# Shaping a nanobody against an ArsR-type helix-turn-helix protein

The starting design was a 120-residue nanobody, modelled against an HTH arsR-type domain-containing protein. All structures and binding effects described here were computed rather than measured, and may be mistaken.

Target sequence: MTNIELHQDEASKAAAFLRSLGNEHRLQILCRLASGELNVGELHSTFSLSASAFSQHLAVLREQGLVQCRKEAQTIYYSIKDPDTLRFMQLLKDKFCPELPA

Starting nanobody, numbered sequentially rather than by an antibody scheme: QVQLQESGGGLVQPGGSLRLSCAASGLTSSVYLMSWYRQAPGKERELVATTFSGNDYTQYADSVKGRFTISRDNAKNTVSLQMNSLKPEDTAVYYCNLLYGVNYRVYEYWGQGTQVTVSS

A model of the two together, with the target as the first chain:
């Protein structure tokens, strides 16, 4: 077993990362983006949130570097940026949502 | 069904090179993380290199940086590991690993492994 010790600044970054994941809506946003890039309208349409609340959730994920966006003409697209997000989602699925292979 | 097929392993002298390939079939989504892991006898499996389909992200174990290069061919859903300046310490079974996003879920797949032996 490797020695897993966190220095003070590393613990702060880890906590911020975990806080960014500690919201049901943000986890669901990541789940949708794990299946592919979506424009912001498509992504938002799958939630019962005001545009303002939805934008705030995206901002949290974007600031933590978990998602990325690109602009094409008048449309903004979101996708997964940090692939460690996929590793976390797989862990959460295995722990809380086991299922048969796809 | 998603399946992974590794190839390219073998016996090589120290200082030599090998190129491993992992072909993924059955993919219906473009979001995936492909990695090479290795496991030497009596040791824990360790991450060697990773590439992400969604951007230029790559990751390498410190022990292989500068010697190994991971690359992907999106048209063929194939990931390769170019291994140069091989050392006896690189001897292991190398496994292809895929984390694959589809249907709002992330699934994990493993290949069967390919043996790499670096020996005089």
């Amino acid at each position: 077993m490797t020695n897993i010790e966190l220095h003070q600044d590393e613990a702060s970054k880890a906590a911020a990362f975990l806080r960014s994941l500690g919201n049901e809506h943000r986890l669901q946003i990541l789940c949708r983006l794990a299946s592919g890039e979506l424009n912001v309208g498509e992504l938002h349409s799958t939630f019962s949130l005001s545009a303002s609340a939805f934008s705030q959730h995206l901002a949290v994920l974007r600031e933590q570097g978990l998602v990325q966006c690109r602009k094409e003409a008048q449309t903004i697209y979101y996708s997964i940026k940090d692939p460690d997000t996929l590793r976390f989602m797989q862990l959460l699925k295995d722990k809380f949502c086991p299922e048969l292979p796809a | 069904q998603v399946q992974l097929q590794e190839s390219g392993g073998g016996l090589v002298q120290p200082g030599g090179s090998l190129r491993l390939s992992c072909a993924a079939s059955g993919l219906t989504s473009s979001v995936y993380l492909m990695s090479w892991y290795r496991q030497a006898p009596g040791k824990e499996r360790e991450l060697v290199a990773t590439t992400f389909s969604g951007n230029d992200y790559t990751q390498y174990a410190d022990s292989v940086k500068g010697r190994f290069t991971i690359s992907r061919d999106n048209a063929k859903n194939t990931v390769s590991l170019q291994m140069n300046s091989l050392k006896p310490e690189d001897t292991a079974v190398y496994y292809c690993n895929l984390l694959y996003g589809v249907n709002y879920r992330v699934y994990e797949y493993w290949g069967q492994g390919t043996q790499v032996t670096v020996s005089s």

The nanobody engaged the target with all three binding loops. In CDR1, Val31 lay against target Ala34, Gly36 and Leu86. In CDR2, Phe52 covered target Ile80, Pro83 and Leu86. CDR3 stretched from target Cys31 across the helix bearing Gln90 to the C-terminal tail. Each candidate was made from, and compared with, the best design so far, called the incumbent.

## 1. Leu99His and Arg105Phe

In CDR3, Leu99 rested on target Arg87 and Gln90, and Arg105 on target Lys93. Together the swaps were expected to enhance affinity, and the candidate became the incumbent. His99 added a hydrogen bond to Gln90, while Phe105 extended to target Cys97 and Leu100. Replacing a positive charge beside lysine with a hydrophobic ring plausibly helped, although CDR3 lost backbone hydrogen bonds to target Ser35.

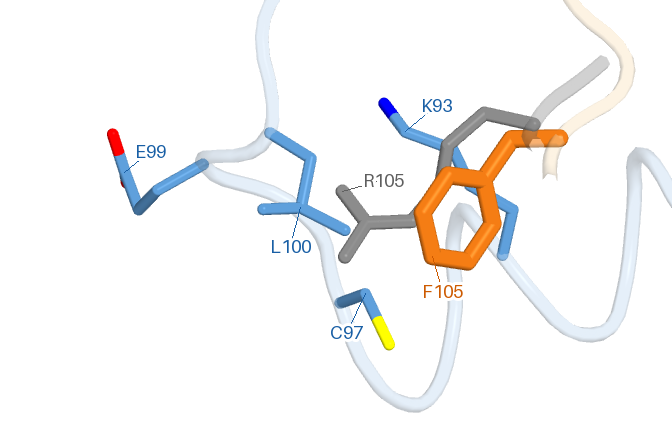
Arg105Phe near target Lys93, Cys97 and Leu100, with the old side chain gray, the new one orange and target residues blue. Throughout, dashed lines are the polar contacts of just the one model drawn; the text goes by what most predictions agree on, which may be fewer bonds.

## 2. Gly101Arg and Tyr107Phe

Gly101 in CDR3 grazed target Ala34 and Ser35, while Tyr107 lay on target Lys93, Pro101 and Ala102. A large drop in affinity was expected. No reliable pose emerged, so the cause was uncertain, but arginine may not have fitted where glycine sat.

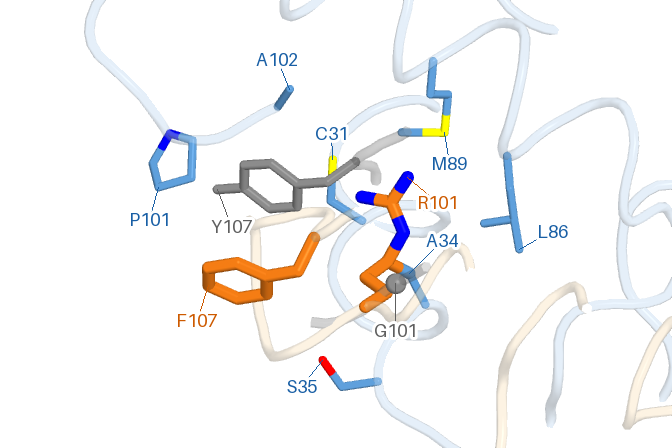
Gly101Arg and Tyr107Phe with target Ala34, Ser35, Pro101 and Ala102.

## 3. Phe105Tyr and Tyr107Gly

Both original rings touched target Lys93, with Phe105 also reaching Cys97 and Leu100, and Tyr107 the end of the tail. This pair was expected to reduce affinity. Tyr105 left Cys97 and hydrogen-bonded to the backbone of target Pro101, while Gly107 retained almost no contact. The new bond probably could not repay the lost packing.

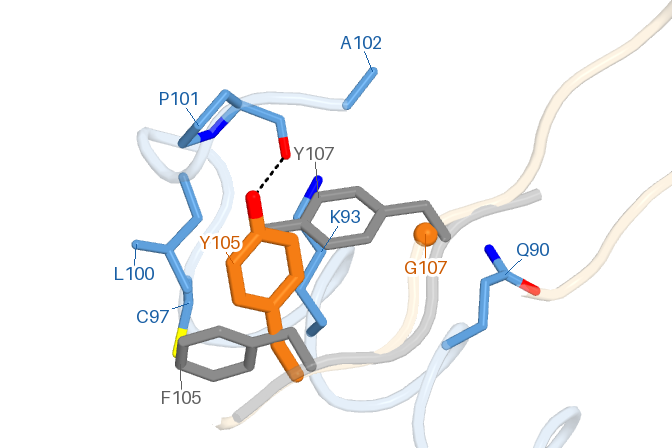
Phe105Tyr and Tyr107Gly beside target Lys93, Cys97, Leu100 and Pro101.

## 4. Gly101Gln and Tyr104Met

Gly101 sat at the edge of target Ala34 and Ser35, and Tyr104 in CDR3 leaned on target Cys31 and Arg32. Expected affinity fell sharply, and the complex could not be modelled with confidence. Crowding at position 101 was again a suspect, as was losing the ring at 104.

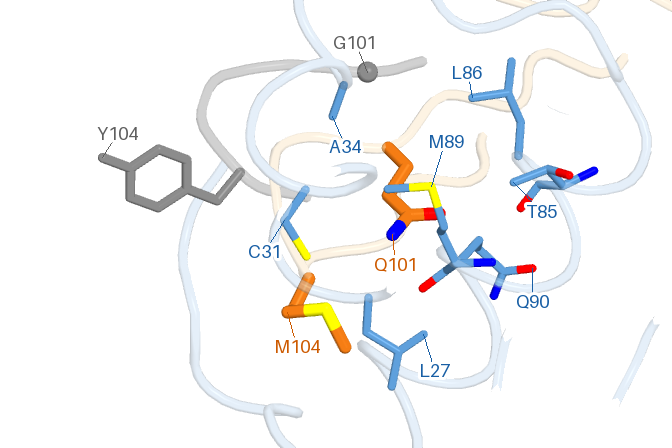
Gly101Gln and Tyr104Met, laid onto the incumbent's pose, near target Cys31, Ala34 and Leu86.

## 5. Val31Ile and Tyr109Phe

Val31 contacted target Ala34, Ser35 and Leu86, whereas Tyr109 in CDR3 only brushed target Ala102. The swaps were expected to leave affinity about the same, so the incumbent stayed. Ile31 traded Ala34 for Gly36, and Phe109 settled against Ala102. These conservative changes seemed merely to rearrange similar packing.

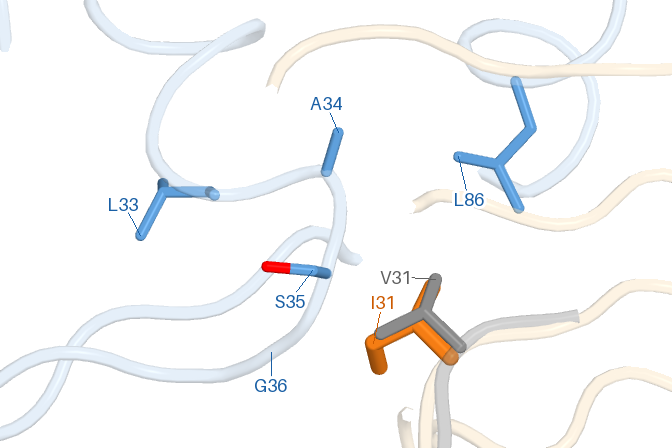
Val31Ile among target Ala34, Ser35, Gly36 and Leu86.

## 6. Phe52Tyr and Phe105Pro

Phe52 covered target Ile80, Lys81, Pro83 and Leu86, and Phe105 covered target Lys93, Cys97 and Leu100. The candidate was expected to reduce affinity greatly. The nanobody shifted, with Tyr52 hydrogen-bonding to the Ile80 backbone but leaving Lys81 and Leu86, and Pro105 making no lasting contact. Weakening both hydrophobic patches was the likely cost.

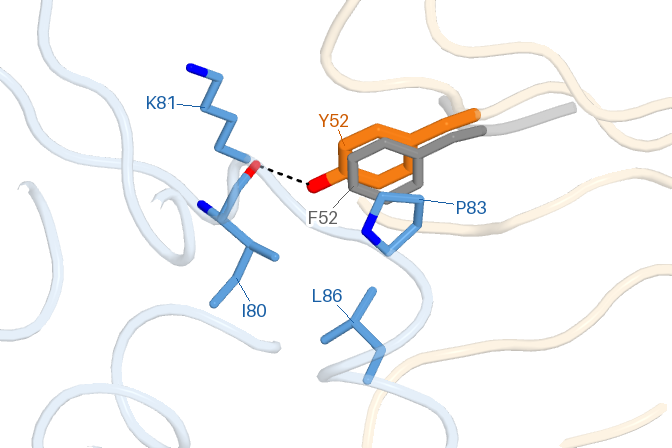
Phe52Tyr with target Ile80, Lys81, Pro83 and Leu86.

## 7. Ser30Asn and Tyr57Phe

Ser30 in CDR1 skimmed target Ser35, and Tyr57 in CDR2 rested on target Pro83. No appreciable change in affinity was expected, and neither swap was kept. Asn30 remained peripheral and Phe57 still met Pro83, suggesting that the ring mattered more than its hydroxyl.

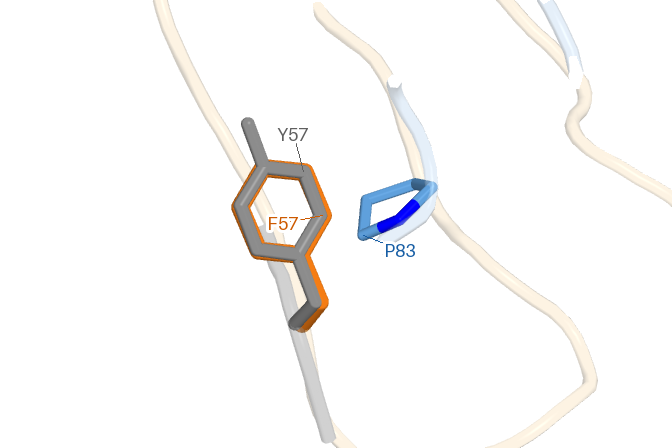
Tyr57Phe against target Pro83.

## 8. Val102Pro and Asn103Thr

These CDR3 neighbours made only glancing contact around target Ser35. The swaps were expected to reduce affinity substantially. Both new residues stayed marginal, while Val31 lost target Leu86 and Phe52 lost target Lys81. Direct contacts explained little, though proline may have distorted the loop by restricting its backbone.

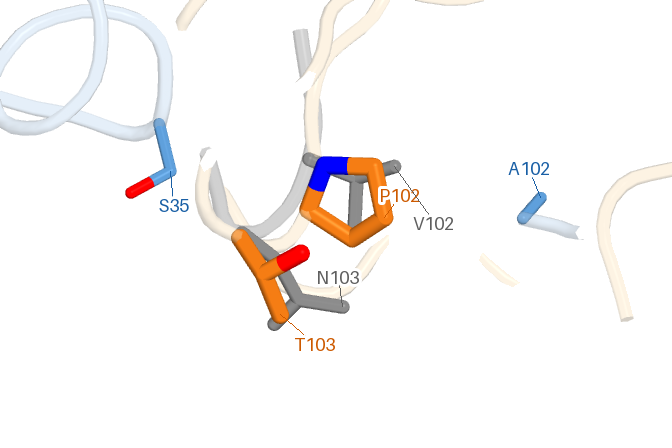
Val102Pro and Asn103Thr near target Ser35 and Ala102.

## 9. Ser35Ala and His99Ser

The nanobody's own Ser35, in CDR1, hydrogen-bonded to target Arg87, while His99 lay against that arginine and bonded to target Gln90. Affinity was expected to be much lower. Ser99 kept the Gln90 bond but not the packing, and neither Ala35 nor nanobody Thr50 bonded to Arg87. Leaving the arginine so poorly partnered was probably costly.

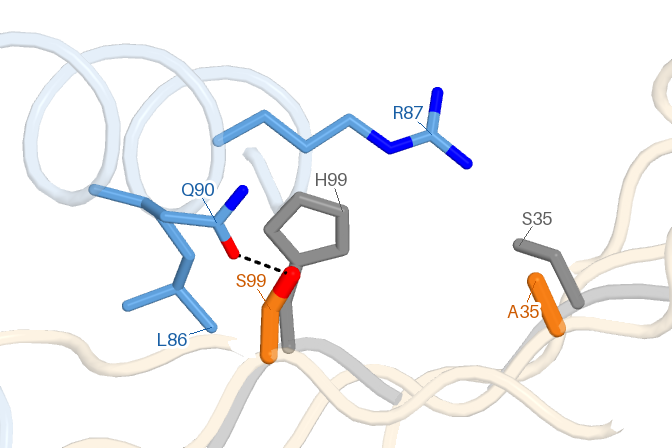
Nanobody Ser35Ala and His99Ser beside target Leu86, Arg87 and Gln90.

## 10. Leu33Gly and Tyr57Phe

Nanobody Leu33, in CDR1, bridged target Pro83 and Arg87, and Tyr57 also touched Pro83. The expected result was a severe loss of affinity, with no trustworthy pose. Since Tyr57Phe had been tolerated in candidate 7, the likelier cause was a cavity left by removing leucine.

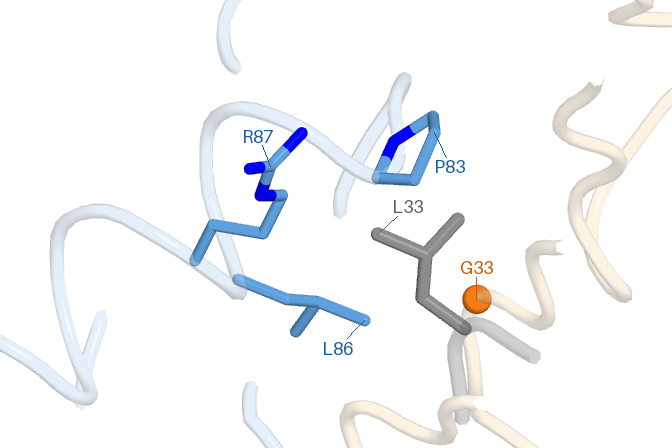
Leu33Gly facing target Pro83, Leu86 and Arg87.

## 11. Thr50Ser and Phe52Met

In CDR2, Thr50 hydrogen-bonded to target Arg87, and Phe52 occupied the patch around target Ile80 and Pro83. These swaps were expected to enhance affinity, and both entered the new incumbent. Ser50 preserved the bond, while Met52 kept the ring's partners and added target Asp82. Flexible methionine may have followed the surface more closely. Nanobody Ser29 also gained a hydrogen bond to the backbone of target Ser35.

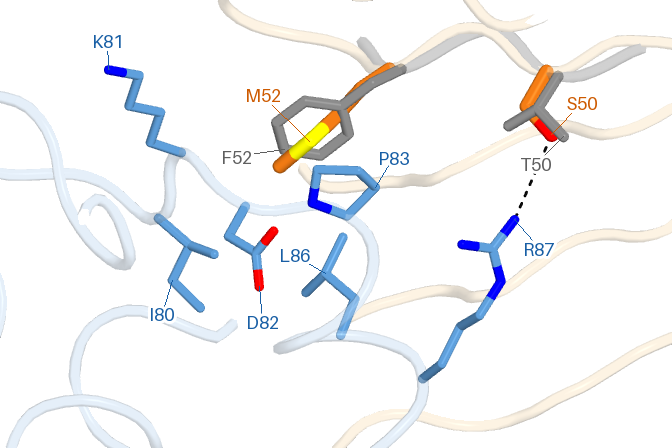
Thr50Ser and Phe52Met with target Ile80, Asp82, Pro83, Leu86 and Arg87.

## 12. Asn55Ser and Tyr107Phe

Asn55 in CDR2 hydrogen-bonded to the backbone of target Lys81, and Tyr107 now did likewise with target Pro101. A steep reduction in affinity was expected. Ser55 lost steady contact, neighbouring Gly54 lost its backbone bond to target Gln68, and Phe107 packed without hydrogen bonding. Serine was presumably too short, and phenylalanine lacked the hydroxyl.

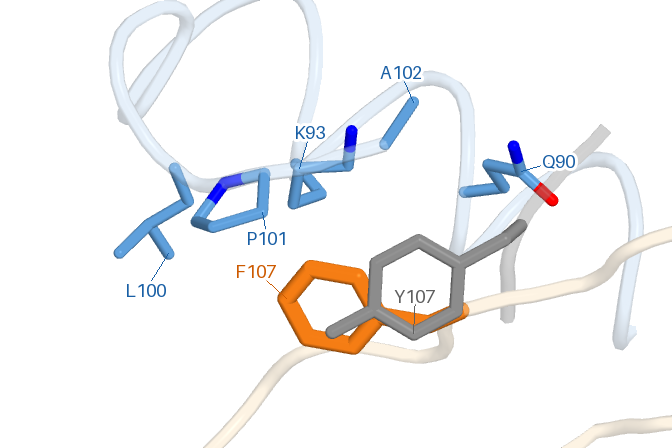
Tyr107Phe beside target Lys93, Leu100 and Pro101.

## 13. Gln59Arg and Asn103Thr

Gln59 in CDR2 lay just within reach of target Arg87, and Asn103 grazed target Ser35 and Ala102. The pair was expected to lower affinity. Arg59 placed a positive charge near Arg87, Thr103 stayed marginal, and nanobody Ser29, Ser50 and His99 lost their hydrogen bonds. Repulsion between the arginines was a plausible cause.

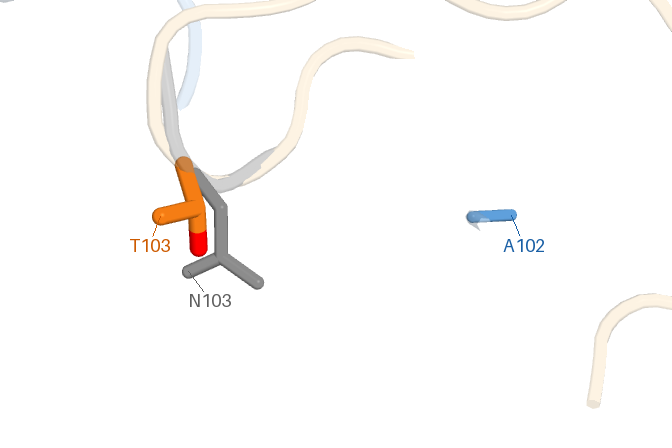
Asn103Thr near target Ala102.

## 14. Asn103Arg and Tyr109Arg

Asn103 had little contact with target Ser35 or Ala102, and Tyr109 scarcely reached Ala102. Enhanced affinity was expected, making this candidate the incumbent. Arg103 hydrogen-bonded through its backbone to target Ser35, and Arg109 bonded to the Ala102 backbone, where the chain's negatively charged end may have suited it. These gains apparently outweighed the bonds lost by nanobody Ser29 and Ser50.

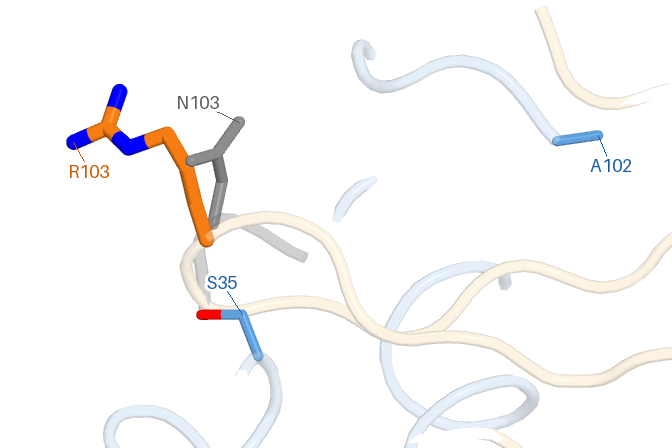
Asn103Arg with target Ser35 and Ala102.

## 15. Gly101Tyr and Tyr107Arg

Gly101 still bordered target Ala34 and Ser35, and Tyr107 lay on target Lys93 and Pro101. This candidate was expected to reduce affinity drastically, and its pose was unresolved. Bulk at position 101 or a positive charge beside Lys93 could have been responsible.

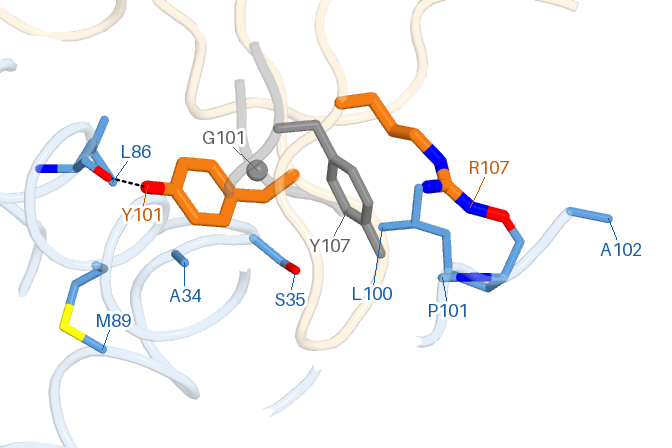
Gly101Tyr and Tyr107Arg near target Ala34, Ser35, Leu100 and Pro101.

## 16. Met52Ile and His99Asp

Met52 spanned target Ile80 through Pro83 as well as Leu86, while His99 contacted target Leu86, Arg87 and Gln90. Expected affinity dropped far below the incumbent's, and no dependable pose was found. Branched isoleucine may have fitted poorly, and aspartate, despite its charge complementing Arg87, lacked histidine's packing surface.

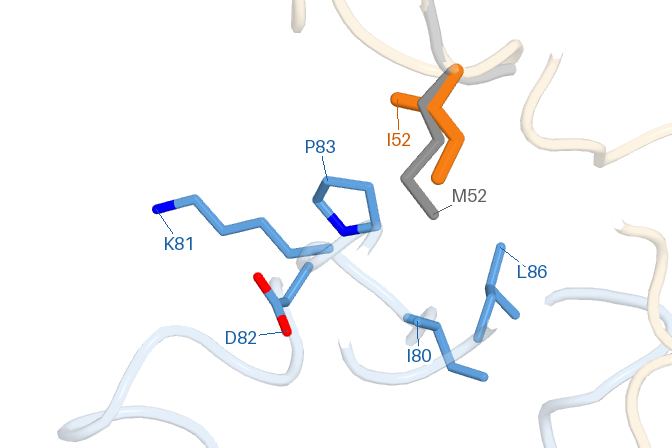
Met52Ile, laid onto the incumbent's pose, with target Ile80, Asp82, Pro83 and Leu86.

## 17. Tyr104Phe and Tyr107Asn

Tyr104 touched target Cys31, and Tyr107 touched target Lys93 and Pro101. The swaps were expected to cut affinity heavily. Phe104 kept Cys31 and added target Arg32, whereas Asn107 hydrogen-bonded to Lys93 and exchanged Pro101 for Ala102. Losing the ring at 107 seemed the likelier cause, since an exposed hydrogen bond often replaces packing poorly.

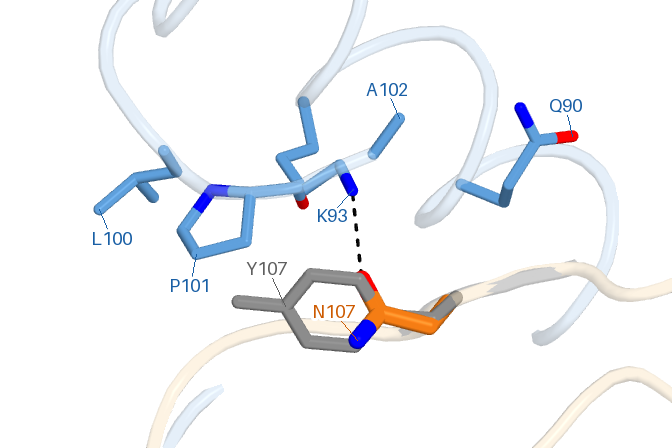
Tyr107Asn among target Lys93, Pro101 and Ala102.

## 18. Ser50Ile and Gly101Asp

Ser50 now only skirted target Arg87, and Gly101 remained beside target Ala34 and Ser35. A major reduction in affinity was expected, without a credible pose. As with the other replacements of Gly101, the loop may have needed glycine's small size or backbone freedom, though Ile50 could also have contributed.

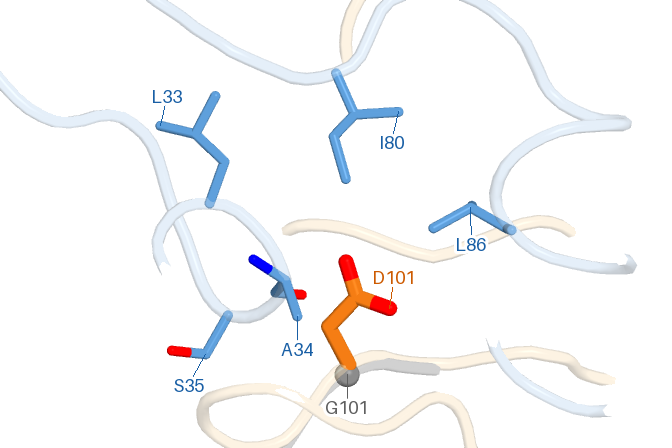
Gly101Asp, laid onto the incumbent's pose, near target Ala34, Ser35 and Leu86.

## The resulting design

Candidate 14 was the best overall, carrying Thr50Ser, Phe52Met, Leu99His, Asn103Arg, Arg105Phe and Tyr109Arg. Its interface was modelled with confidence, and its expected affinity was far above that of the starting design.

Final sequence: QVQLQESGGGLVQPGGSLRLSCAASGLTSSVYLMSWYRQAPGKERELVASTMSGNDYTQYADSVKGRFTISRDNAKNTVSLQMNSLKPEDTAVYYCNLHYGVRYFVYERWGQGTQVTVSS

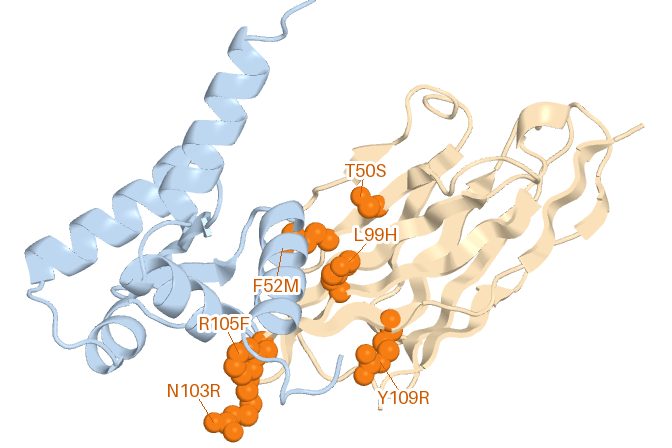
The final complex, with the target pale blue, the nanobody pale orange and side chains that differ from the start as orange spheres.

## What this target wants from a binder

Because swaps came in pairs, individual preferences remained inferences. The predictions favored hydrophobic cover over target Ile80, Pro83 and Leu86, supplied by nanobody Val31, Leu33, Met52 and Val106, with an aromatic ring at 57. Along target Arg87 and Gln90, they favored histidine at 99, which both packed and hydrogen-bonded, and small hydroxyl side chains at 35 and 50.

Toward target Lys93 and the tail, the predictions favored phenylalanine at 105 and tyrosine at 107. Around the rim, they favored Asn55 reaching the target backbone, a ring at 104 against target Cys31, and arginines at 103 and 109.

They disfavored replacing Gly101, introducing proline at 102 or 105, shrinking the main packing residues, and placing positive charge beside target Arg87 or Lys93. An added hydrogen bond was not enough where packing was surrendered for it.